Designing a minibinder for ribosomal protein uL18

The starting design is an 88-residue helical minibinder that lays its first and third helices across the strands of its target, the large ribosomal subunit protein uL18 from the Microgenomates group. All structures and outcomes here are computational predictions, and none has been measured.

Target sequence: MKKATKKTVKNYKRNRVVVFRSNQHIYVQIIDDSKGATLVSASDHEIKGTKNTEAQKLQETQKMQIARMVGKLLAEKAKKQKVGKAYFDRRGYKYHGRIKALAEGAREEGLDF

Starting design: GESPLDRLWDRAYNLMMYVQKRKGMTEEEIEEILRRARRMLRKLRRFLRRYERYGDDAFEDAIMDIEDAIELLELLIRQLERERREAQ

From helix 1, the binder's Trp9, Tyr13, Met16 and Met17 cover a target surface that includes Phe20, His25 and Tyr27. From helix 3, Leu72 and Leu75 also meet target Phe20, while Asp68 and Glu71 pair with target arginines. Each variant is built from, and compared with, the best design so far, called the incumbent.

1. L75F replaces a helix 3 leucine that rests against target Phe20 and Ile31. The variant is expected to be a weaker binder, and the starting design stays. No reliable bound arrangement emerges, so the cause is uncertain, but a rigid ring may fit poorly where leucine sits.

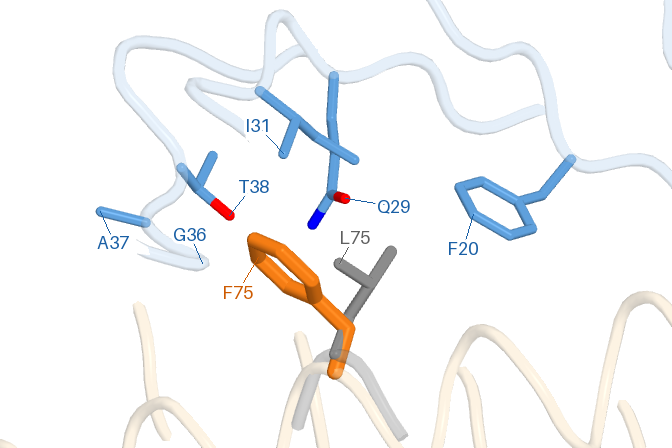
L75F near target Phe20 and Ile31, with the old side chain in gray, the new one in orange and target residues in blue. These views use one predicted model apiece and draw its polar contacts as dashes; the text follows the consensus of the predictions, so the two can differ.

2. E71D shortens a helix 3 glutamate that forms salt bridges with target Arg16 and Arg91 and touches Phe20. This is predicted to be harmful, and the complex cannot be modelled with confidence. Aspartate keeps the charge, so the likely problem is reach.

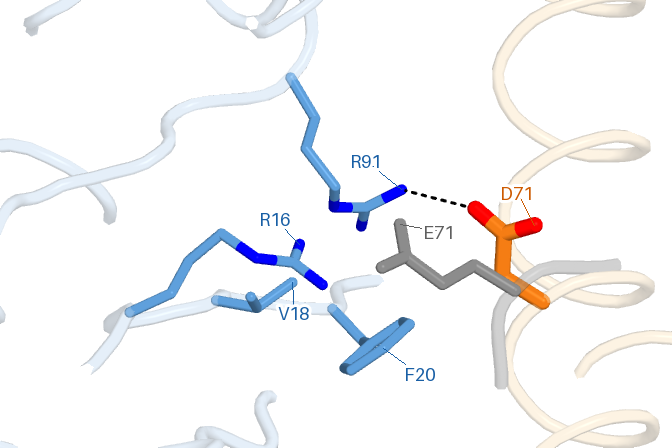
E71D with target Arg16, Phe20 and Arg91.

3. M16Y and E71F introduce aromatic rings where binder Met16 lies against target Tyr27 and binder Glu71 meets the target arginines. The pair is predicted to weaken binding and leaves the binder's placement uncertain. Losing the charge at 71 is a plausible cause, though the tyrosine could also contribute.

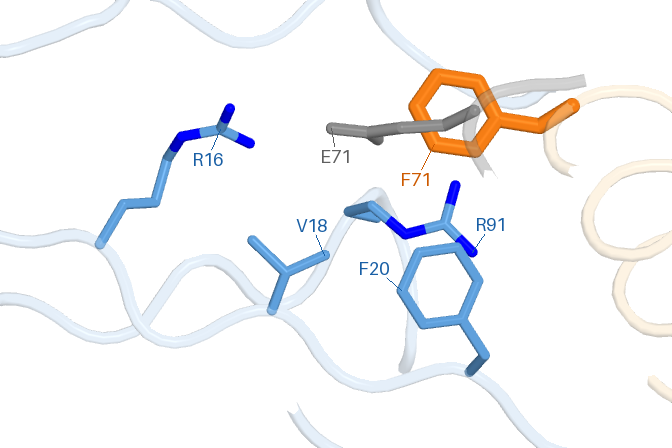
E71F with target Arg16, Val18, Phe20 and Arg91.

4. D6E lengthens a helix 1 aspartate that grazes target Asn23, and A58S changes a loop alanine with no lasting target contact. The modelled interface improves, and this variant becomes the incumbent. Glu6 hydrogen-bonds to target Asn23, while Ser58 remains out of contact. Extra reach may explain the gain, but neither replacement is tested alone.

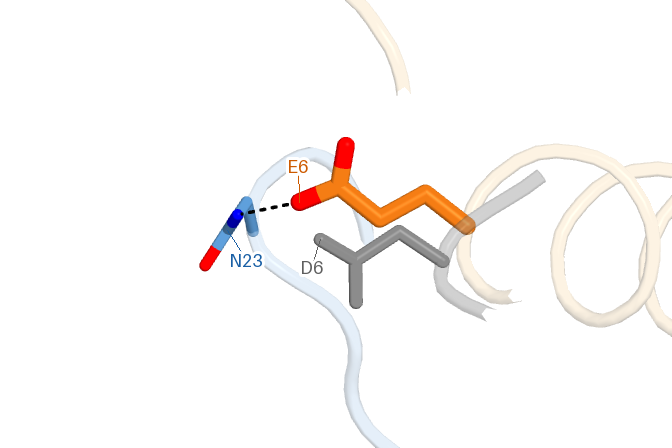
D6E beside target Asn23.

5. F59Y alters a loop residue outside the interface, and L75V shortens the leucine against target Phe20 and Ile31. The variant is expected to be a much weaker binder and is set aside, with no trustworthy model of the complex. Valine may reach too little of the target and suits helices less well, although Tyr59 could disturb the binder's own fold.

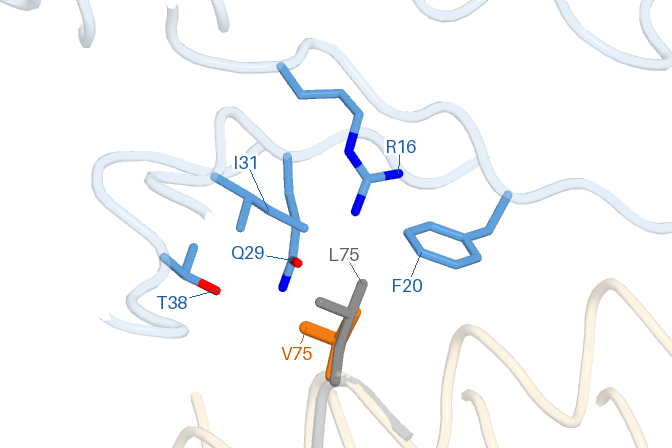
L75V with target Phe20, Gln29 and Ile31.

6. D65I replaces a helix 3 aspartate that forms a salt bridge with target Arg21. It is predicted to be helpful and is carried forward. Ile65 makes no consistent target contact in this model, so the contacts do not explain the gain. The salt bridge appears dispensable.

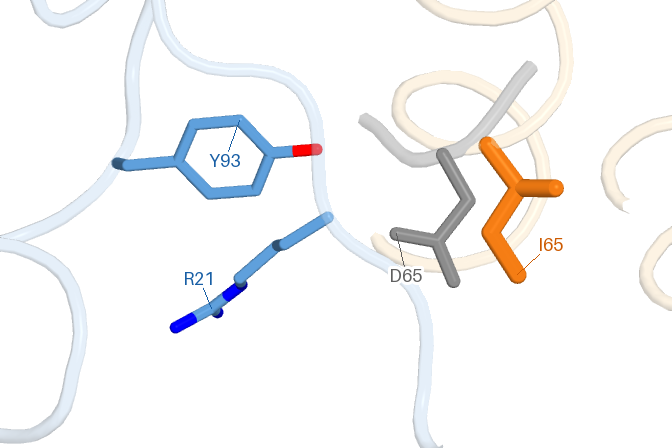
D65I near target Arg21 and Tyr93.

7. W9D replaces the tryptophan lying across target Phe20, Arg21, Ser22 and His25, while R78N replaces an arginine touching target Gly36. The modelled interface deteriorates sharply, with no dependable placement, and both replacements are dropped. A short, charged side chain probably suits the surface around Phe20 poorly, but the effect of Asn78 cannot be separated.

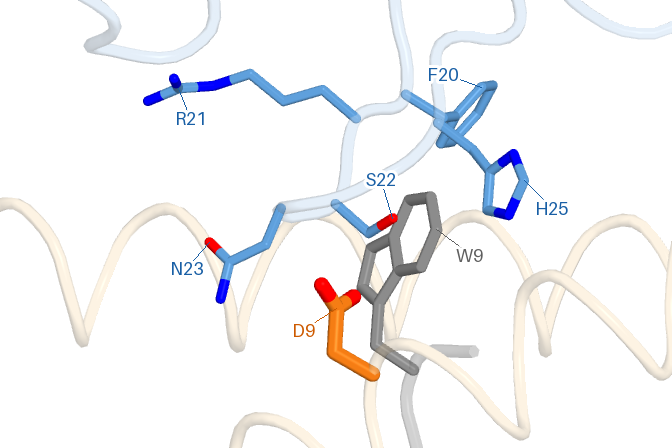
W9D with target Phe20, Arg21, Ser22 and His25.

8. E52K reverses a charge on helix 2, at a position with no regular target contact. It is predicted to be harmless but no better, so the incumbent stands. Lys52 only brushes target Thr5, which suggests that it is too peripheral to matter much.

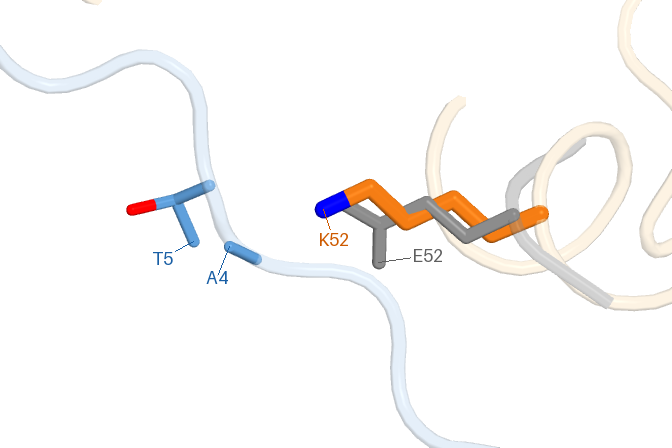
E52K near target Ala4 and Thr5.

9. Q20M changes a binder glutamine that skims target Tyr27, and R82K changes an arginine hydrogen-bonded to the backbone of target Gly36. Together they are predicted to weaken binding. Met20 makes only glancing contact with target Tyr27 and Ser41, and Lys82 loses the hydrogen bond. The pair seems to give up a polar contact for little in return.

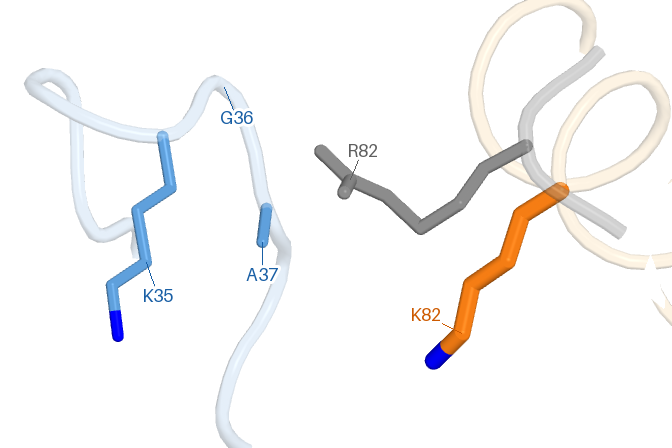
R82K with target Lys35, Gly36 and Ala37.

10. E52P puts proline at the noncontacting helix 2 position. With it, D68Y replaces an aspartate that touches target Phe20, pairs with Arg91 and hydrogen-bonds to Tyr93. The modelled interface deteriorates. Tyr68 lies against target Val18, Phe20 and Arg91 without those polar bonds, and the binder shifts, drawing Trp9 off target Arg21, Ser22 and His25. Either the bulky ring or a proline-distorted helix could be responsible.

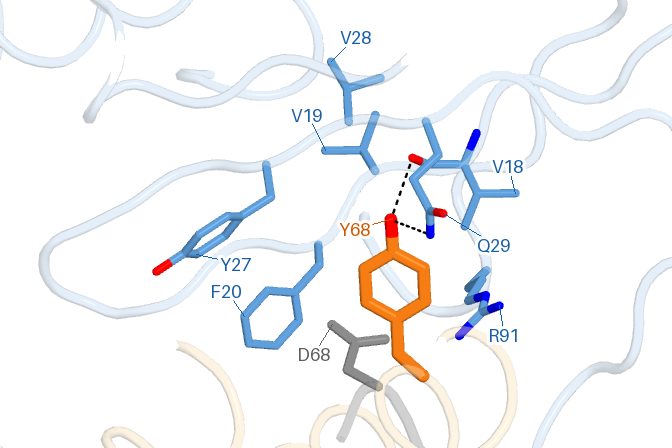
D68Y with target Val18, Phe20 and Arg91.

11. L72Q puts a polar side chain in place of the leucine against target Phe20 and Tyr27. This is predicted to be harmful. Gln72 keeps contact with Phe20 and hydrogen-bonds to target Gln29, but leaves Tyr27, while binder Leu75 loses Phe20. The new bond apparently cannot repay the lost hydrophobic packing.

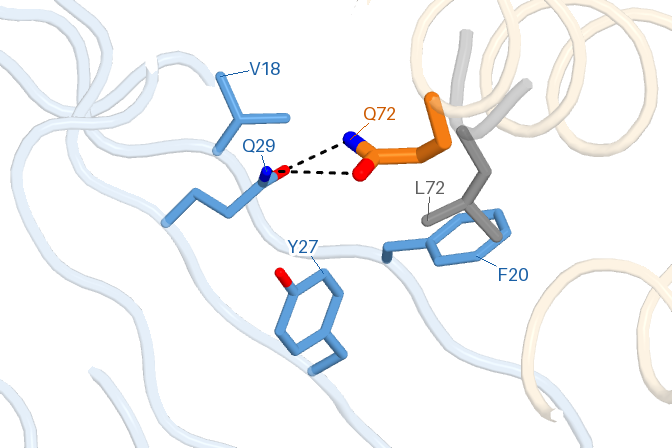
L72Q with target Phe20, Tyr27 and Gln29.

12. E6R and K21Y replace helix 1 residues that, in the incumbent's model, lightly touch target Asn23 and His45, respectively. A weaker binder is expected. Tyr21 hydrogen-bonds to target Ser43 and Glu46, but Arg6 only grazes target Ser22, and binder Asp10 and Arg82 lose their hydrogen bonds to target Ser22 and Gly36. Those losses may outweigh the gains, though neither replacement can be singled out.

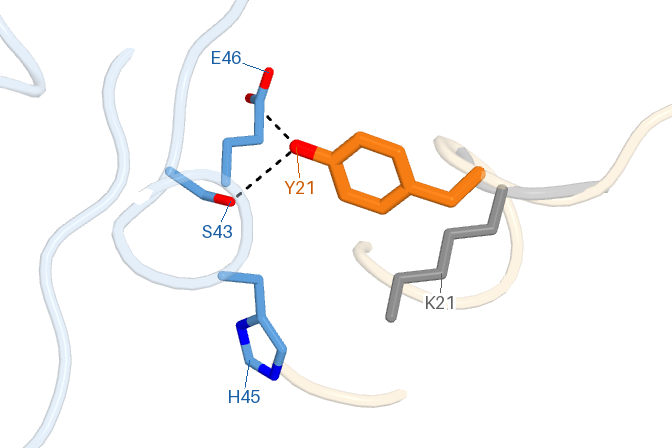
K21Y with target Ser43, His45 and Glu46.

13. E6P replaces the same glutamate beside target Asn23. It is predicted to weaken binding greatly, and no credible complex results. So light a contact hardly accounts for this. More likely proline, which lacks a backbone NH, distorts the start of helix 1.

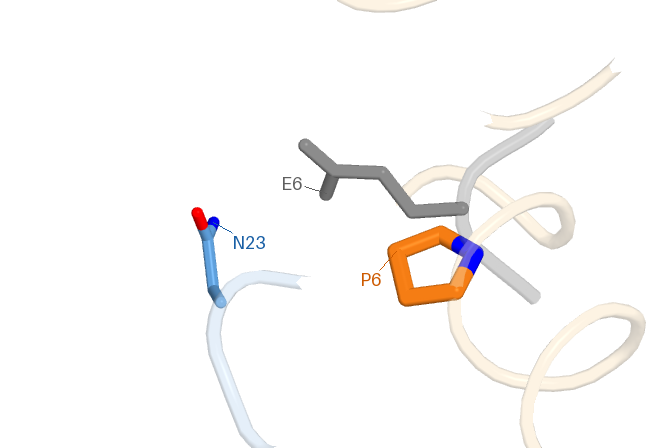
E6P beside target Asn23.

14. Y13W enlarges a tyrosine that contacts target His25, Tyr27 and His45 and hydrogen-bonds to Asp44, while G55I replaces a loop glycine away from the target. The variant is expected to be a far weaker binder, and its position is unresolved. Tryptophan lacks the tyrosine hydroxyl and isoleucine may strain the loop, so either could be at fault.

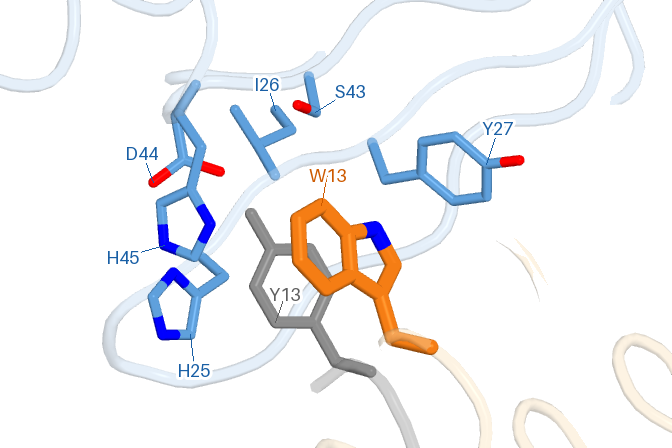
Y13W with target His25, Tyr27, Asp44 and His45.

15. W9M exchanges the tryptophan over target Phe20, Arg21, Ser22 and His25 for a flexible methionine. The modelled interface improves greatly, giving a new incumbent. Met9 touches only Phe20, and the binder shifts so that its Tyr13 gains contact with target Phe20 and a hydrogen bond to the backbone of target His45. Binder Glu71 gives up target Phe20 and Arg91. A slimmer side chain that is still nonpolar seems to let helix 1 seat better.

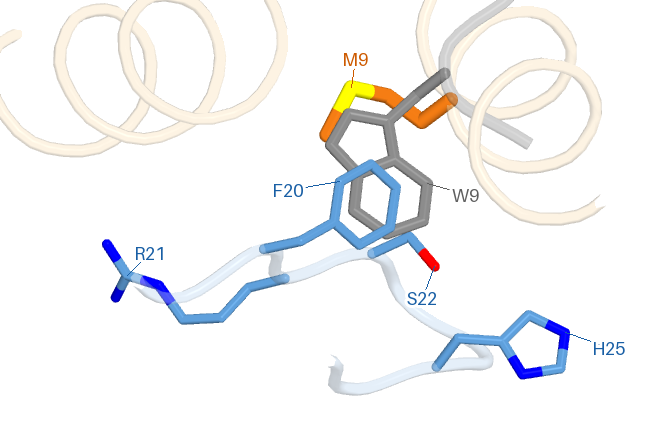
W9M with target Phe20, Arg21, Ser22 and His25.

16. Y13L replaces the tyrosine that now touches target Phe20, His25 and Tyr27 and hydrogen-bonds to Asp44 and the His45 backbone. This is predicted to be very harmful. Leu13 still meets the same aromatic residues but makes neither hydrogen bond, which points to the hydroxyl as a key part of tyrosine's contribution.

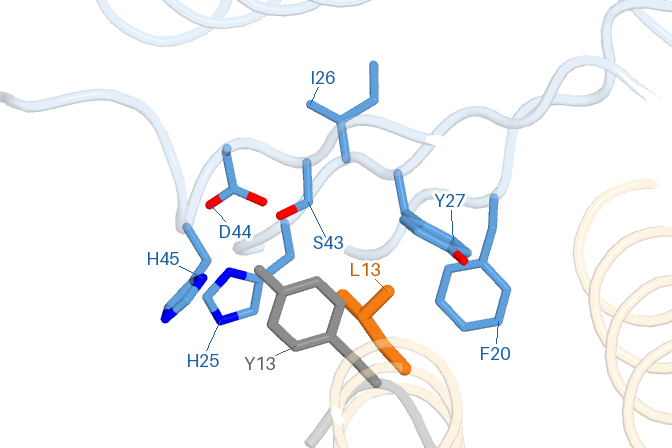
Y13L with target Phe20, His25, Tyr27, Asp44 and His45.

17. M64E charges a helix 3 position that rests against target Gly92 and Tyr93. Predicted binding is essentially unchanged, and the incumbent keeps its methionine. Glu64 retains contact with Tyr93, and binder Gln20 gains a hydrogen bond to target Ser41. This edge of the interface appears to tolerate a polar side chain.

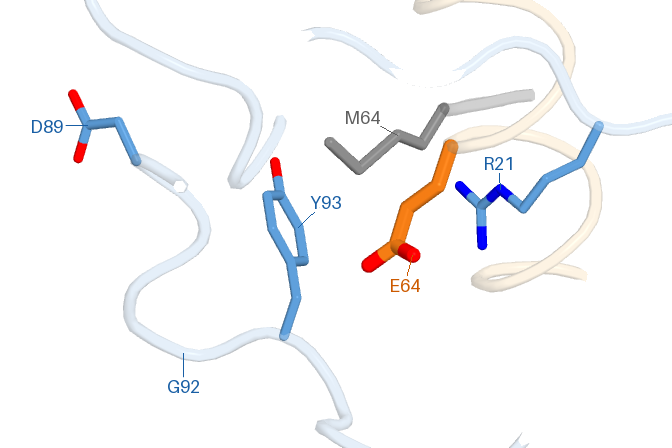
M64E with target Gly92 and Tyr93.

18. M16Q replaces the methionine against target Phe20 and Tyr27, together with M64E at the contact with target Gly92 and Tyr93. The pair is predicted to weaken binding and is not kept. Gln16 hydrogen-bonds to Tyr27 but leaves Phe20, Glu64 touches only Gly92, and binder Asp68 and Leu72 lose target Val18. Since M64E alone is neutral, the likelier cause is Gln16 thinning the hydrophobic contact.

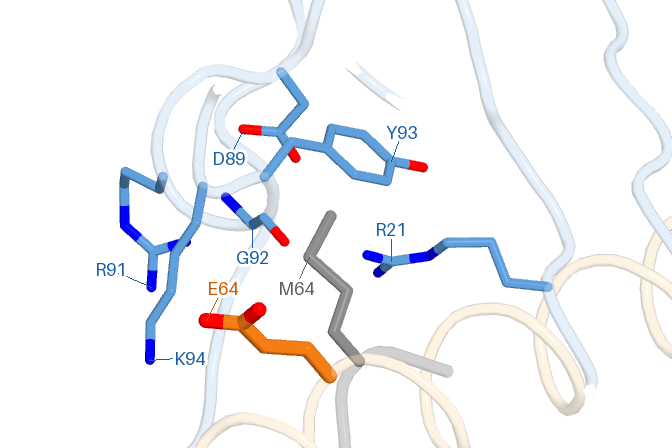
M64E with target Arg91, Gly92 and Tyr93.

The best design overall is variant 15, which carries D6E, W9M, A58S and D65I. It is expected to be a much stronger binder than the starting design, and its interface is modelled with confidence.

Final design: GESPLERLMDRAYNLMMYVQKRKGMTEEEIEEILRRARRMLRKLRRFLRRYERYGDDSFEDAIMIIEDAIELLELLIRQLERERREAQ

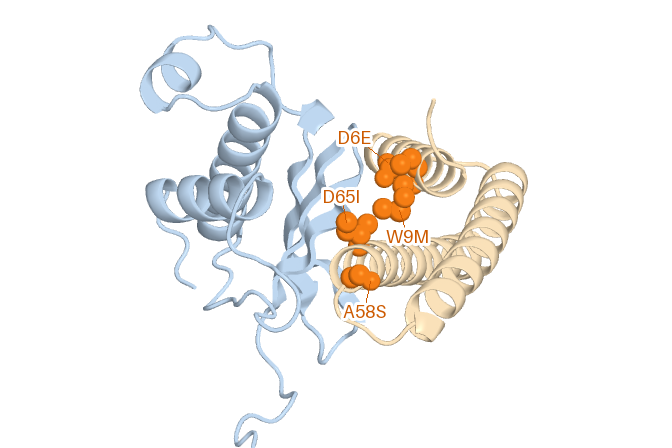
The final complex, with the target in pale blue, the binder in pale orange and side chains that differ from the start as orange spheres.

The predictions favor nonpolar cover over target Val18, Phe20, Tyr27 and Ile31, supplied by binder Met9, Met16, Leu72 and Leu75. Fit seems to matter more than size: methionine outperforms tryptophan at 9, and leucine outperforms phenylalanine at 75. Binder position 13 calls for tyrosine, whose ring meets the target's aromatic residues while its hydroxyl can reach Asp44 and the His45 backbone.

Around this center, the models favor glutamate at binder position 71 to reach target Arg16, and retain Asp68 for its hydrogen bond to target Tyr93. They prefer isoleucine to aspartate at 65, where it finally rests against target Arg21, and keep Glu6 beside target Asn23. Binder positions 52 and 64 tolerate lysine and glutamate, respectively. The predictions argue against proline at 6, a shorter acid at 71, and trading hydrophobic contact at 72, and probably at 16, for a new hydrogen bond.